Scientist: The target is a family 8 glycosyltransferase from Ruminococcus, possibly just one domain of it. The site is mostly helical, with hydrophobic side chains flanked by lysines and arginines.

Target: MNIVYSSSDSYAPIAGVSLYSLLKNNKQCKELSVFIIDNNISEKNKEKFTTLCAEFNRPLYFVPIADIEKLAGTSIDIGRWNISTFGRLFEASLLPEWVEKVIHVDCDTMIMSSLEPLWNTDMTGKTVAGALECIGDNYKTEIGLKPEDTYINAGNIMLNLKKIREDGTEEEFKKYISTHSQLSFVDQAVLNACVPSSEKLIVPLEYNAYSMVYYVKYKNLKRVKRVTSYYSENEVAHAIKNPCIVHFTTCFMDGTRPWMENNFHPMLDKYLNFKSESPWADEPLWKDPRNKVKKTAYKMFTVLPESFVTSSIGLVHGVLIPMKNKRKNKAEVKYGANQSFT

Starting binder: MFKFSDKAADDLFVWVSDVVFNILPIGNFKDLVNSMSDEVKEEYAKKGIDVDDEEELAKMFDNLDDKTLDFILDKIDDDKLDELDYYLTGDDF

This is the structural model for those sequences.
């Protein structure tokens, strides 16, 4: 089993707590190798990663992020984007040829059970496997998808690197990035636009239990996002009860993370326990990043009826914003084809 | 699909703007409904919809027609709409 994290030095403690939870819950896995895409991680944090992986008898490999710049940077104008944002798209080039399949795990996660059932899933004819994103239909059409087409959350994915190398899929990613400077979800949008729906494998939501499914009733989950195609209510309920990868994303109900002050995710106590057992136990909690306006908004969302809150946010985010963007795009096309988008 | 008159669509926009954009300290759902204009309440009553029912009120926002949405969008400043979206959403939106 090949596990990939991508981290900066500032996020190394967060990635480290996730990796500790993963190693602890995958002790029975016969072969497990850890790869870290290294965005200037300090020697102090690298030593902690090395000690951690040695404790569990697992190979650890650091992959310099500078190799991404060399691979992607031959005349690709990525505009205002940092090349590290696209790192998961270029893992087929970054990782050794003998690495034919990986599970990419986001830093903001906690592993609660074995990843072997995911790892052993048949990837024949598939480029990527992942959980469905809860994304509005209008954001799918932004990248040329229909509402019924598969859109994967890119946070926790299994990548068929052998197929990506054989098909030249990374050249399609480079081309898409160079021709699309305005993307709502950056690397996730590129992945979902370039990989055909027939090559995307939907996995159970328990392999990417992102925060919003914990906070919002099922009917209001689809309401707030204006999504047509998603998991069933029973599939979502099963994932909440039996998560494998808890993905600590922020949303309108919670703008904090479990390594910050004032987080209240239902799985917070389990996260803090893994942190206390890890080499990063002494890392202080980060300050609450929310300003007064955001704190007031989140408080108001907890005191008003959830159905009204989610319907109102769905109107703004799922309808009015996409309509405004569509009007802007029509106006720009009308005034000429030679305009540069930055 | 809920269609509103231009007056009721304007009043709906003002009401949503006051509640959501100005983040008014509304302590309960009754105070929220009482801040709604009489024109909007009357158009709902004509459709047999109880505005004191939170699910029925949510269905209003779920089912606005394109003409009403265009009217609302013509009234709102694009920069204000972007600011609102920023404050209403998290990083995973």
């Amino acid at each position: 089993m090949n596990i990939v994290y991508s981290s900066s030095d500032s996020y190394a403690p967060i990635a480290g707590v996730s990796l500790y939870s993963l190693l602890k819950n995958n002790k029975q896995c016969k072969e497990l190798s850890v790869f870290i895409i290294d965005n200037n991680i300090s020697e102090k944090n690298k030593e902690k990663f090395t000690t951690l992986c040695a404790e569990f008898n697992r190979p650890l490999y650091f992959v310099p992020i500078a190799d991404i710049e060399k691979l992607a940077g031959t005349s690709i104008d990525i505009g205002r984007w940092n090349i590290s944002t696209f790192g998961r798209l270029f893992e087929a080039s970054l990782l050794p040829e003998w690495v034919e399949k990986v599970i990419h795990v986001d830093c903001d996660t906690m592993i609660m059970s074995s990843l072997e059932p995911l790892w052993n899933t048949d990837m024949t004819g598939k480029t990527v496997a992942g959980a469905l994103e809860c994304i509005g239909d209008n954001y799918k059409t932004e990248i040329g998808l229909k509402p019924e087409d598969t859109y994967i959350n890119a946070g926790n994915i299994m990548l068929n690197l052998k197929k990506i190398r054989e098909d030249g899929t990374e050249e399609e990613f480079k081309k898409y990035i160079s021709t699309h400077s305005q993307l709502s979800f950056v690397d996730q949008a590129v992945l979902n636009a370039c990989v055909p729906s027939s090559e995307k494998l939907i996995v159970p939501l328990e392999y990417n239990a992102y925060s919003m499914v914990y906070y919002v009733k099922y009917k209001n989950l689809k309401r707030v996002k204006r999504v047509t195609s998603y998991y069933s209510e029973n599939e979502v309920a099963h994932a909440i009860k039996n998560p494998c990868i808890v993905h600590f994303t922020t949303c309108f109900m919670d703008g904090t993370r479990p390594w910050m002050e004032n987080n209240f995710h239902p799985m917070l106590d389990k996260y803090l326990n893994f942190k206390s057992e890890s080499p990063w136990a002494d890392e202080p909690l980060w300050k609450d990043p929310r300003n007064k306006v955001k704190k007031t908004a989140y408080k108001m969302f907890t005191v008003l009826p959830e159905s009204f809150v989610t319907s109102s946010i769905g109107l703004v985010h799922g309808v009015l914003i996409p309509m405004k963007n569509k009007r802007k795009n029509k106006a720009e096309v009308k005034y000429g084809a030679n305009q540069s988008f930055t | 699909m809920f269609k509103f008159s231009d007056k009721a669509a304007d009043d709906l926009f003002v009401w949503v703007s006051d509640v959501v954009f100005n983040i008014l300290p509304i302590g309960n759902f009754k105070d929220l409904v009482n801040s709604m204009s009489d024109e909007v309440k009357e158009e709902y009553a004509k459709k047999g919809i109880d505005v004191d029912d939170e699910e029925e009120l949510a269905k209003m926002f779920d089912n606005l027609d394109d003409k009403t949405l265009d009217f609302i969008l013509d009234k709102i400043d694009d920069d204000k709409l972007d600011e609102l979206d920023y404050y209403l959403t998290g990083d995973d939106f």

Colleague: All structures and effects here are computed, and none has experimental confirmation. Residues we mention above 100 are the target's; the rest are the binder's.

Scientist: The first trial makes Leu81His, Asp82Glu and Asp92Ser. Leu81 rests on Leu320, Ile321 and Lys324, Asp82 pairs with Lys324, and Asp92 touches Thr249. Is the predicted effect on affinity positive, negative or null?

Colleague: Strongly negative, so the start remains the working design. His81 keeps only Ile321 and the salt bridge disappears, probably loosening the grip on that helix.

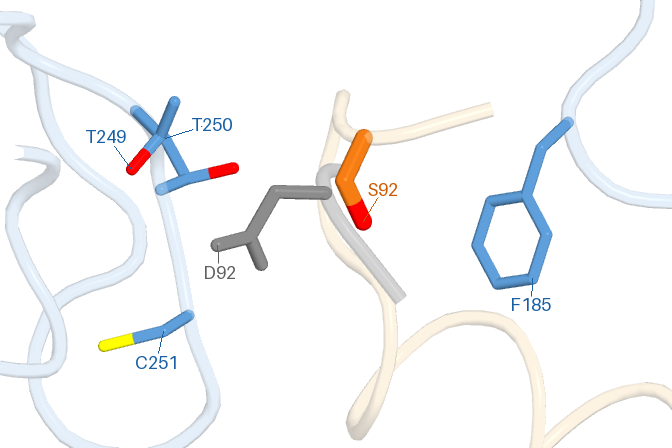
Asp92Ser near Phe185, Thr249 and Thr250, with the old side chain gray, the new one orange and target residues blue. Each close-up shows one of several predicted models, with close polar atoms joined by dashes; the text follows the consensus of the predictions, so the two can differ.

Scientist: Take Asp82Asn, Asp85Val and Asp92Tyr. Asp85 hydrogen-bonds to His317 and touches Ile321. Hypothetically, is binding worse or better?

Colleague: Far worse, as modelled. Asn82 cannot form the Lys324 salt bridge, nor Val85 the hydrogen bond, and Tyr92 only grazes the target. The polar losses may be responsible.

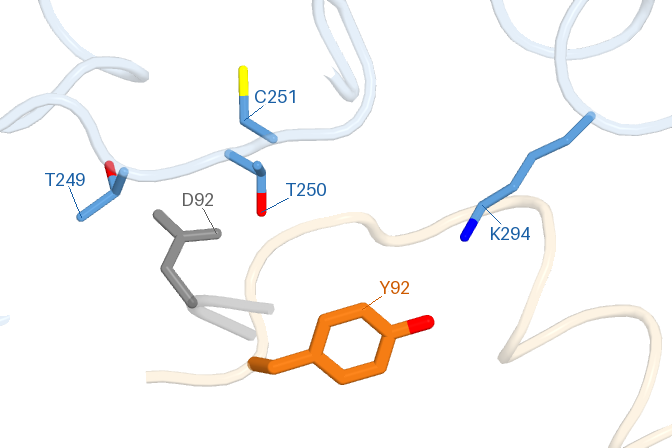
Asp92Tyr near Thr249, Thr250 and Lys294.

Scientist: Should Phe13Met, Tyr87Val, Asp92Ala and Phe93Met go into affinity maturation? Phe13 has no steady contact, Tyr87 touches Val293 and Lys294, and Phe93 nestles among Met212, Val224, Phe252 and their neighbors.

Colleague: Optional; predicted binding is about the same, and the working design stays. Val87 and Met93 hardly reach the target, while Ala92 bonds through its backbone to Thr250. Those contacts may be dispensable, or compensated.

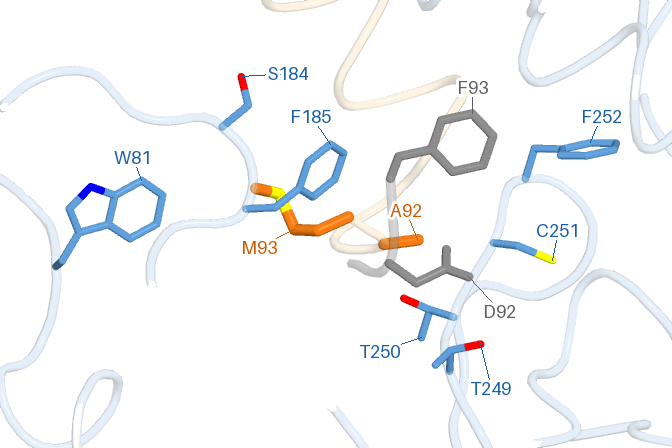
Phe93Met and Asp92Ala near Phe185, Thr250 and Phe252.

Scientist: Rate Ile26Asp, Glu54Asp and Asp85Glu as a modification. Ile26 brushes Val303 and Leu304, Glu54 touches Pro305, and Asp85 bonds to His317.

Colleague: Harmful to predicted binding. Asp54 keeps Pro305, but Asp26 loses contact and Glu85 loses His317. The longer side chain perhaps misplaces its carboxylate.

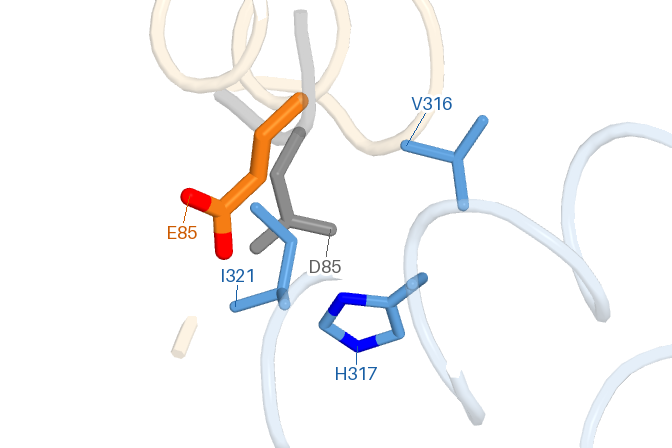
Asp85Glu beside Val316, His317 and Ile321.

Scientist: With Ile23Pro, Leu57Val, Phe61Leu and Asp66Glu, does the binder hold on as well? Ile23 touches Val293 and Thr296, Leu57 and Phe61 both meet Phe308, and Asp66 has no steady partner.

Colleague: Yes, and better, the prediction says; this becomes the working design. Pro23 reaches Met300, Leu61 keeps Phe308, and Val57 lets go. Val16, Val19 and Ile26 gain contacts with Ser312, Phe308 and Leu304. Smaller side chains may let the binder settle closer, though no single substitution can be credited.

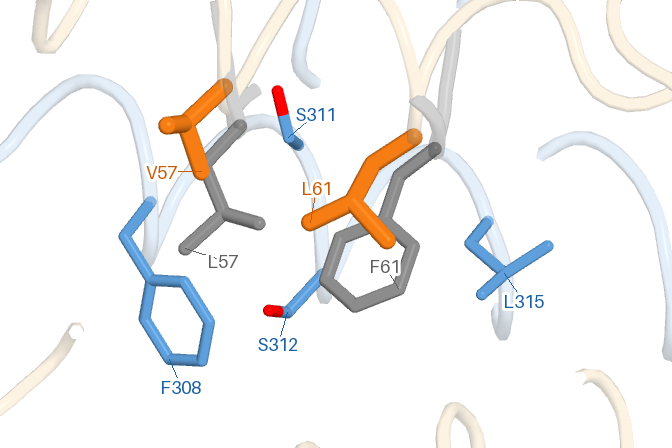
Phe61Leu and Leu57Val near Phe308, Ser311 and Ser312.

Scientist: Now rate Pro23Ala, Leu73Phe and Phe93Leu for affinity. Pro23 lies on Met300, Leu73 spans Leu320, Met323, Lys324 and Arg327, and Phe93 now touches just His317.

Colleague: Negative, most likely, by the prediction. Phe73 keeps the same partners and Leu93 adds some, but Ala23 trades Met300 for Thr296. Proline's stiffening of that loop may matter.

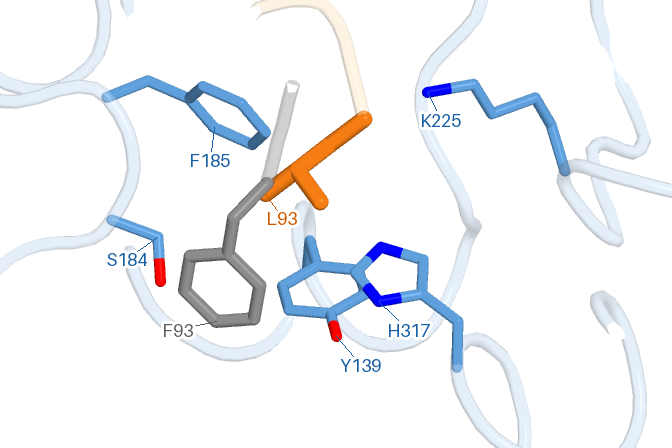
Phe93Leu near Phe185, Lys225 and His317.

Scientist: Would Val16Phe, Pro23Ile and Asn63Ile make it worse or better? Val16 meets Phe308 and Ser312, Pro23 meets Met300, and Asn63 has no stable contact.

Colleague: Predicted to be worse. Phe16 moves to Val316, while Ile23 keeps Met300 and adds Thr296 and Ala297. Bulk at 16 or losing the proline could be the cost.

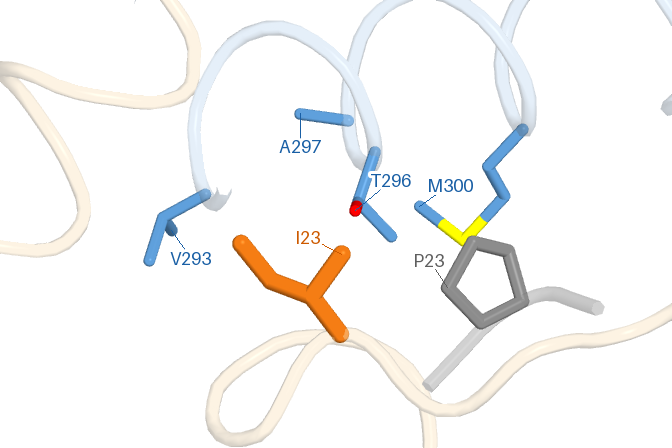
Pro23Ile near Thr296, Ala297 and Met300, with the old binder laid onto the new pose.

Scientist: Do Glu54Ser, Glu55Phe and Asp62Arg belong in maturation? Glu54 hydrogen-bonds to Ser307, Glu55 pairs with Lys219 and Arg223, and Asp62 with Arg223 and Arg226.

Colleague: No; they are expected to undermine binding badly. The salt bridges and the bond to Ser307 vanish, and Arg62 sits against Arg223. This basic patch appears to need acidic partners.

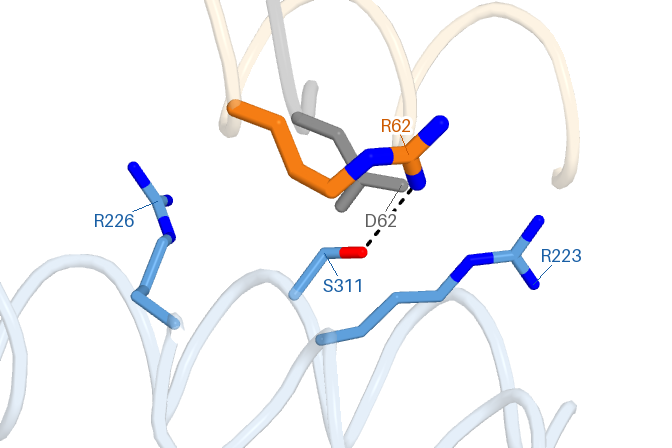
Asp62Arg beside Arg223, Arg226 and Ser311.

Scientist: How would you rate Val16Phe, Phe21Trp, Phe29Trp and Ala58Glu? Phe21 has no steady contact, Phe29 covers Pro305, and Ala58 touches Ser307, its backbone bonding to Ser311.

Colleague: Very harmful to modelled binding. Trp29 adds Phe308 and Glu58 pairs with Arg223, but Glu55 loses that arginine and the backbone bond from 58 goes. The new acid seemingly displaces a bridge rather than adding one.

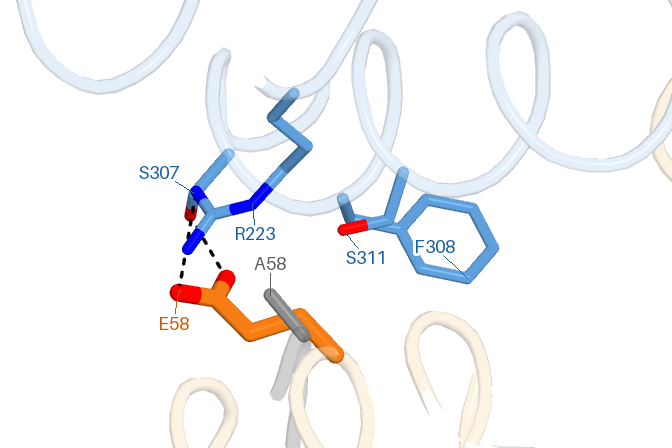
Ala58Glu near Arg223, Ser307 and Ser311.

Scientist: Does a variant with Ile72Trp, Tyr86Lys, Thr89Leu and Asp91Glu hold as well? Ile72 touches Leu320, Tyr86 grazes Lys294, Thr89 meets His317, and Asp91 has no steady partner.

Colleague: No, it is predicted to hold less well. Leu89 keeps His317, but Trp72 shifts to Leu315, and Phe13 also loses Leu320. Uncovering that leucine plausibly hurts.

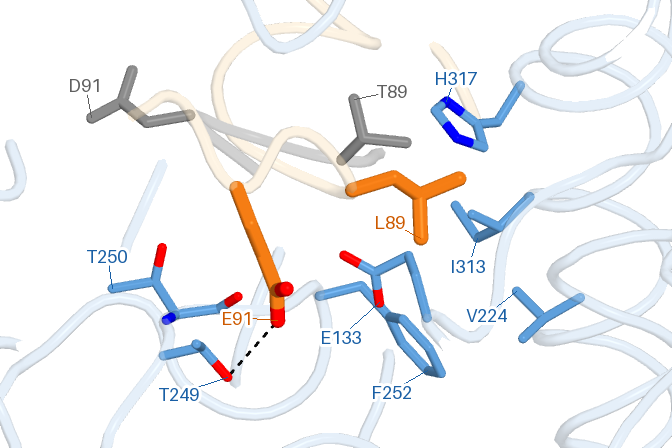
Thr89Leu and Asp91Glu near Thr249, Thr250 and His317.

Scientist: Positive, negative or null for Phe21Tyr, Ala58Asp and Asn63Ile? Only Ala58 has steady contacts, with Ser307 and Ser311.

Colleague: Strongly negative for computed affinity. Asp58 takes Arg223 from Glu55, and backbone bonds to Ser311 and Arg226 disappear. Both acids tried at 58 suggest that a small residue fits best.

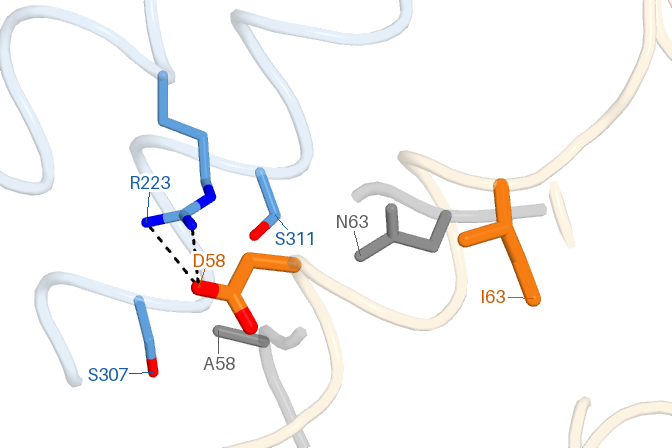
Ala58Asp and Asn63Ile, with Arg223, Ser307 and Ser311.

Scientist: Suppose we make Pro23Lys, Phe29His and Leu88Arg, where the old residues cover Met300, Pro305, and Ile313 with Val316, respectively. Worse or better?

Colleague: Much worse, in the prediction. His29 keeps Pro305, but Lys23 loses contact and Arg88 turns toward Tyr139 and His317. Charged groups probably suit these hydrophobic surfaces poorly.

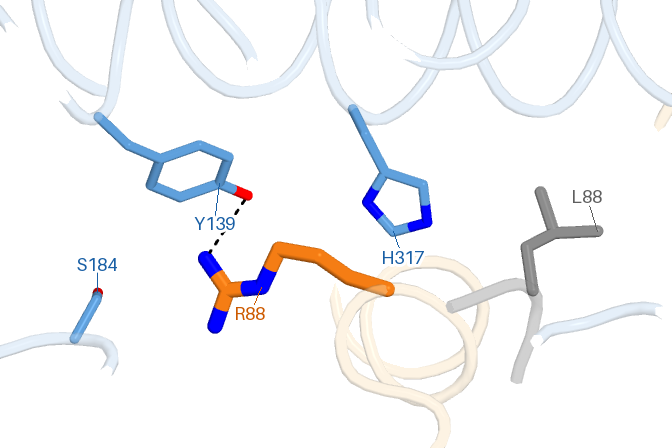
Leu88Arg near Tyr139 and His317, with the old binder laid onto the new pose.

Scientist: Should maturation include Phe29Glu, Leu32Glu, Glu55Lys and Leu81His? Phe29 and Leu32 share Pro305, Leu32 also meets Phe308, Glu55 pairs with Lys219 and Arg223, and Leu81 lies against Leu320 and Ile321.

Colleague: No; predicted binding falls steeply. No reliable pose emerges, so contacts cannot be read. Polar residues on hydrophobic patches and a lysine facing positive charges are plausible causes.

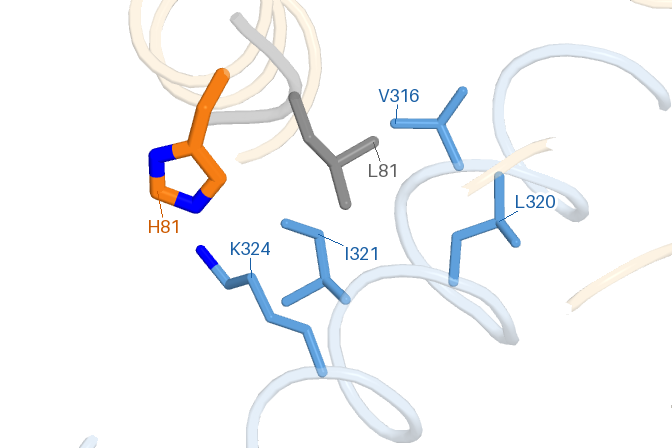
Leu81His near Leu320, Ile321 and Lys324, with the variant laid onto the earlier design's pose.

Scientist: Rate Ile26Glu, Leu69Phe and Asp92Asn. Ile26 rests on Leu304, Leu69 on Val319 and Met323, and Asp92 grazes Thr250.

Colleague: Likely harmful to modelled binding. Phe69 adds Leu315 and Leu320, and Asn92 touches Thr249, but Glu26 loses contact, as aspartate does there. Position 26 seems to prefer a hydrophobic residue.

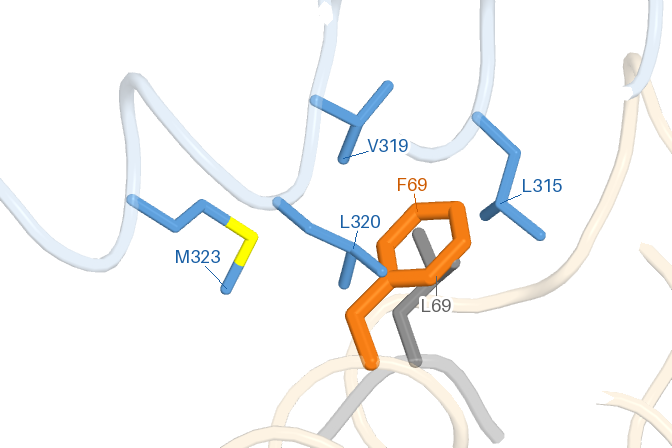
Leu69Phe among Leu315, Val319, Leu320 and Met323.

Scientist: Is the hold as good with Phe29Asp, Leu81Ile, Tyr87Glu and Leu88Glu? Tyr87 now meets Val293 and Ala297; the others cover Pro305, the Leu320 patch, and Ile313 with Val316.

Colleague: No, it is predicted to be far weaker, and the pose shifts. Ile81 keeps only Ile321, and Glu88 lands near Glu133, a like charge. Lost hydrophobic packing and repulsion probably both contribute.

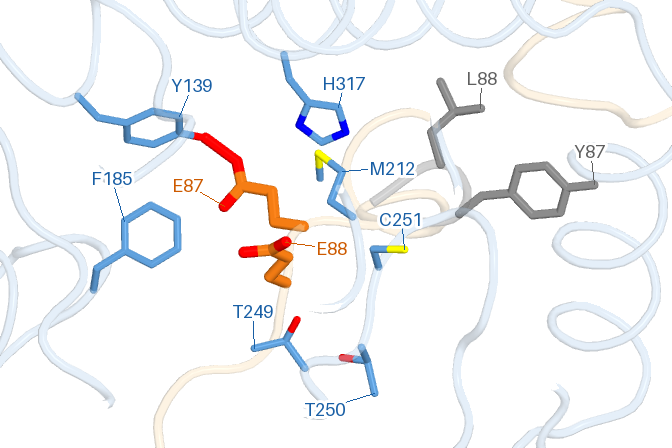
Leu88Glu and Tyr87Glu near Tyr139, Phe185 and His317, with the old binder laid onto the new pose.

Scientist: Rate Glu54Asp, Asp70Gln and Asp85Asn for affinity. Glu54 bonds to Ser307, Asp70 pairs with Arg327, and Asp85 bonds to His317.

Colleague: Positive, the prediction says, so this becomes the working design. Asp54 adds a backbone bond to Ser307, Gln70 hydrogen-bonds to Arg327 and touches Met323, and Asn85 retains the His317 bond. The amides may help by keeping polar contacts with less charge to desolvate, though none is tested alone.

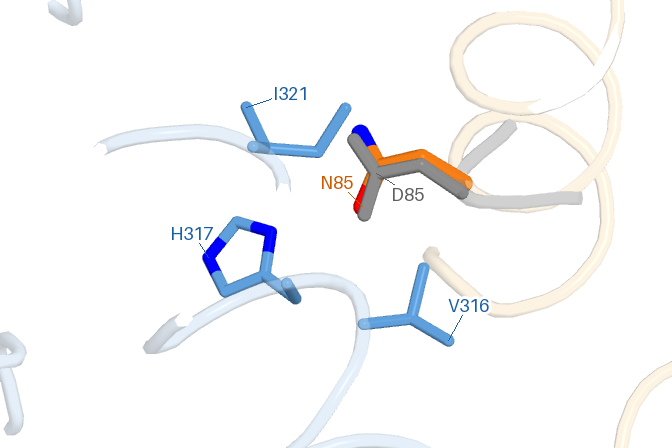
Asp85Asn beside Val316, His317 and Ile321.

Scientist: Which design is best overall?

Colleague: That one, with a confident interface and far better predicted binding than the start. It carries Ile23Pro, Glu54Asp, Leu57Val, Phe61Leu, Asp66Glu, Asp70Gln and Asp85Asn.

Final binder: MFKFSDKAADDLFVWVSDVVFNPLPIGNFKDLVNSMSDEVKEEYAKKGIDVDDDEEVAKMLDNLDEKTLQFILDKIDDDKLDELNYYLTGDDF

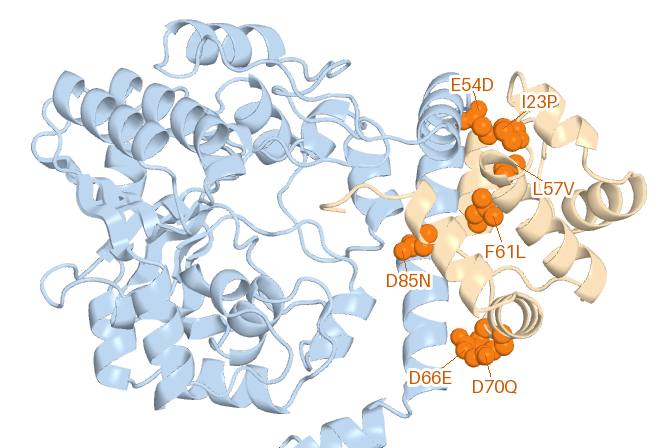
The whole final complex, target pale blue and binder pale orange, with side chains that differ from the start as orange spheres.

Scientist: What does this target want from a binder?

Colleague: The predictions favor hydrophobic cover with polar edges, though every substitution is judged in a group. That means Pro23 and Ile26 at Met300, Phe29, Leu32 and Leu61 around Pro305 and Phe308, Leu81 on Leu320 and Ile321, and Leu88 on Ile313 and Val316. They favor acids at 55 and 62 facing Arg223 and its basic neighbors, Asp82 at Lys324, and hydrogen-bonding side chains at 54, 70 and 85. Position 58 does best small, while the tail at 92 and 93 tolerates some change. They disfavor charges on the hydrophobic patches, positive residues facing the basic patch, and extra bulk at 16 or 72.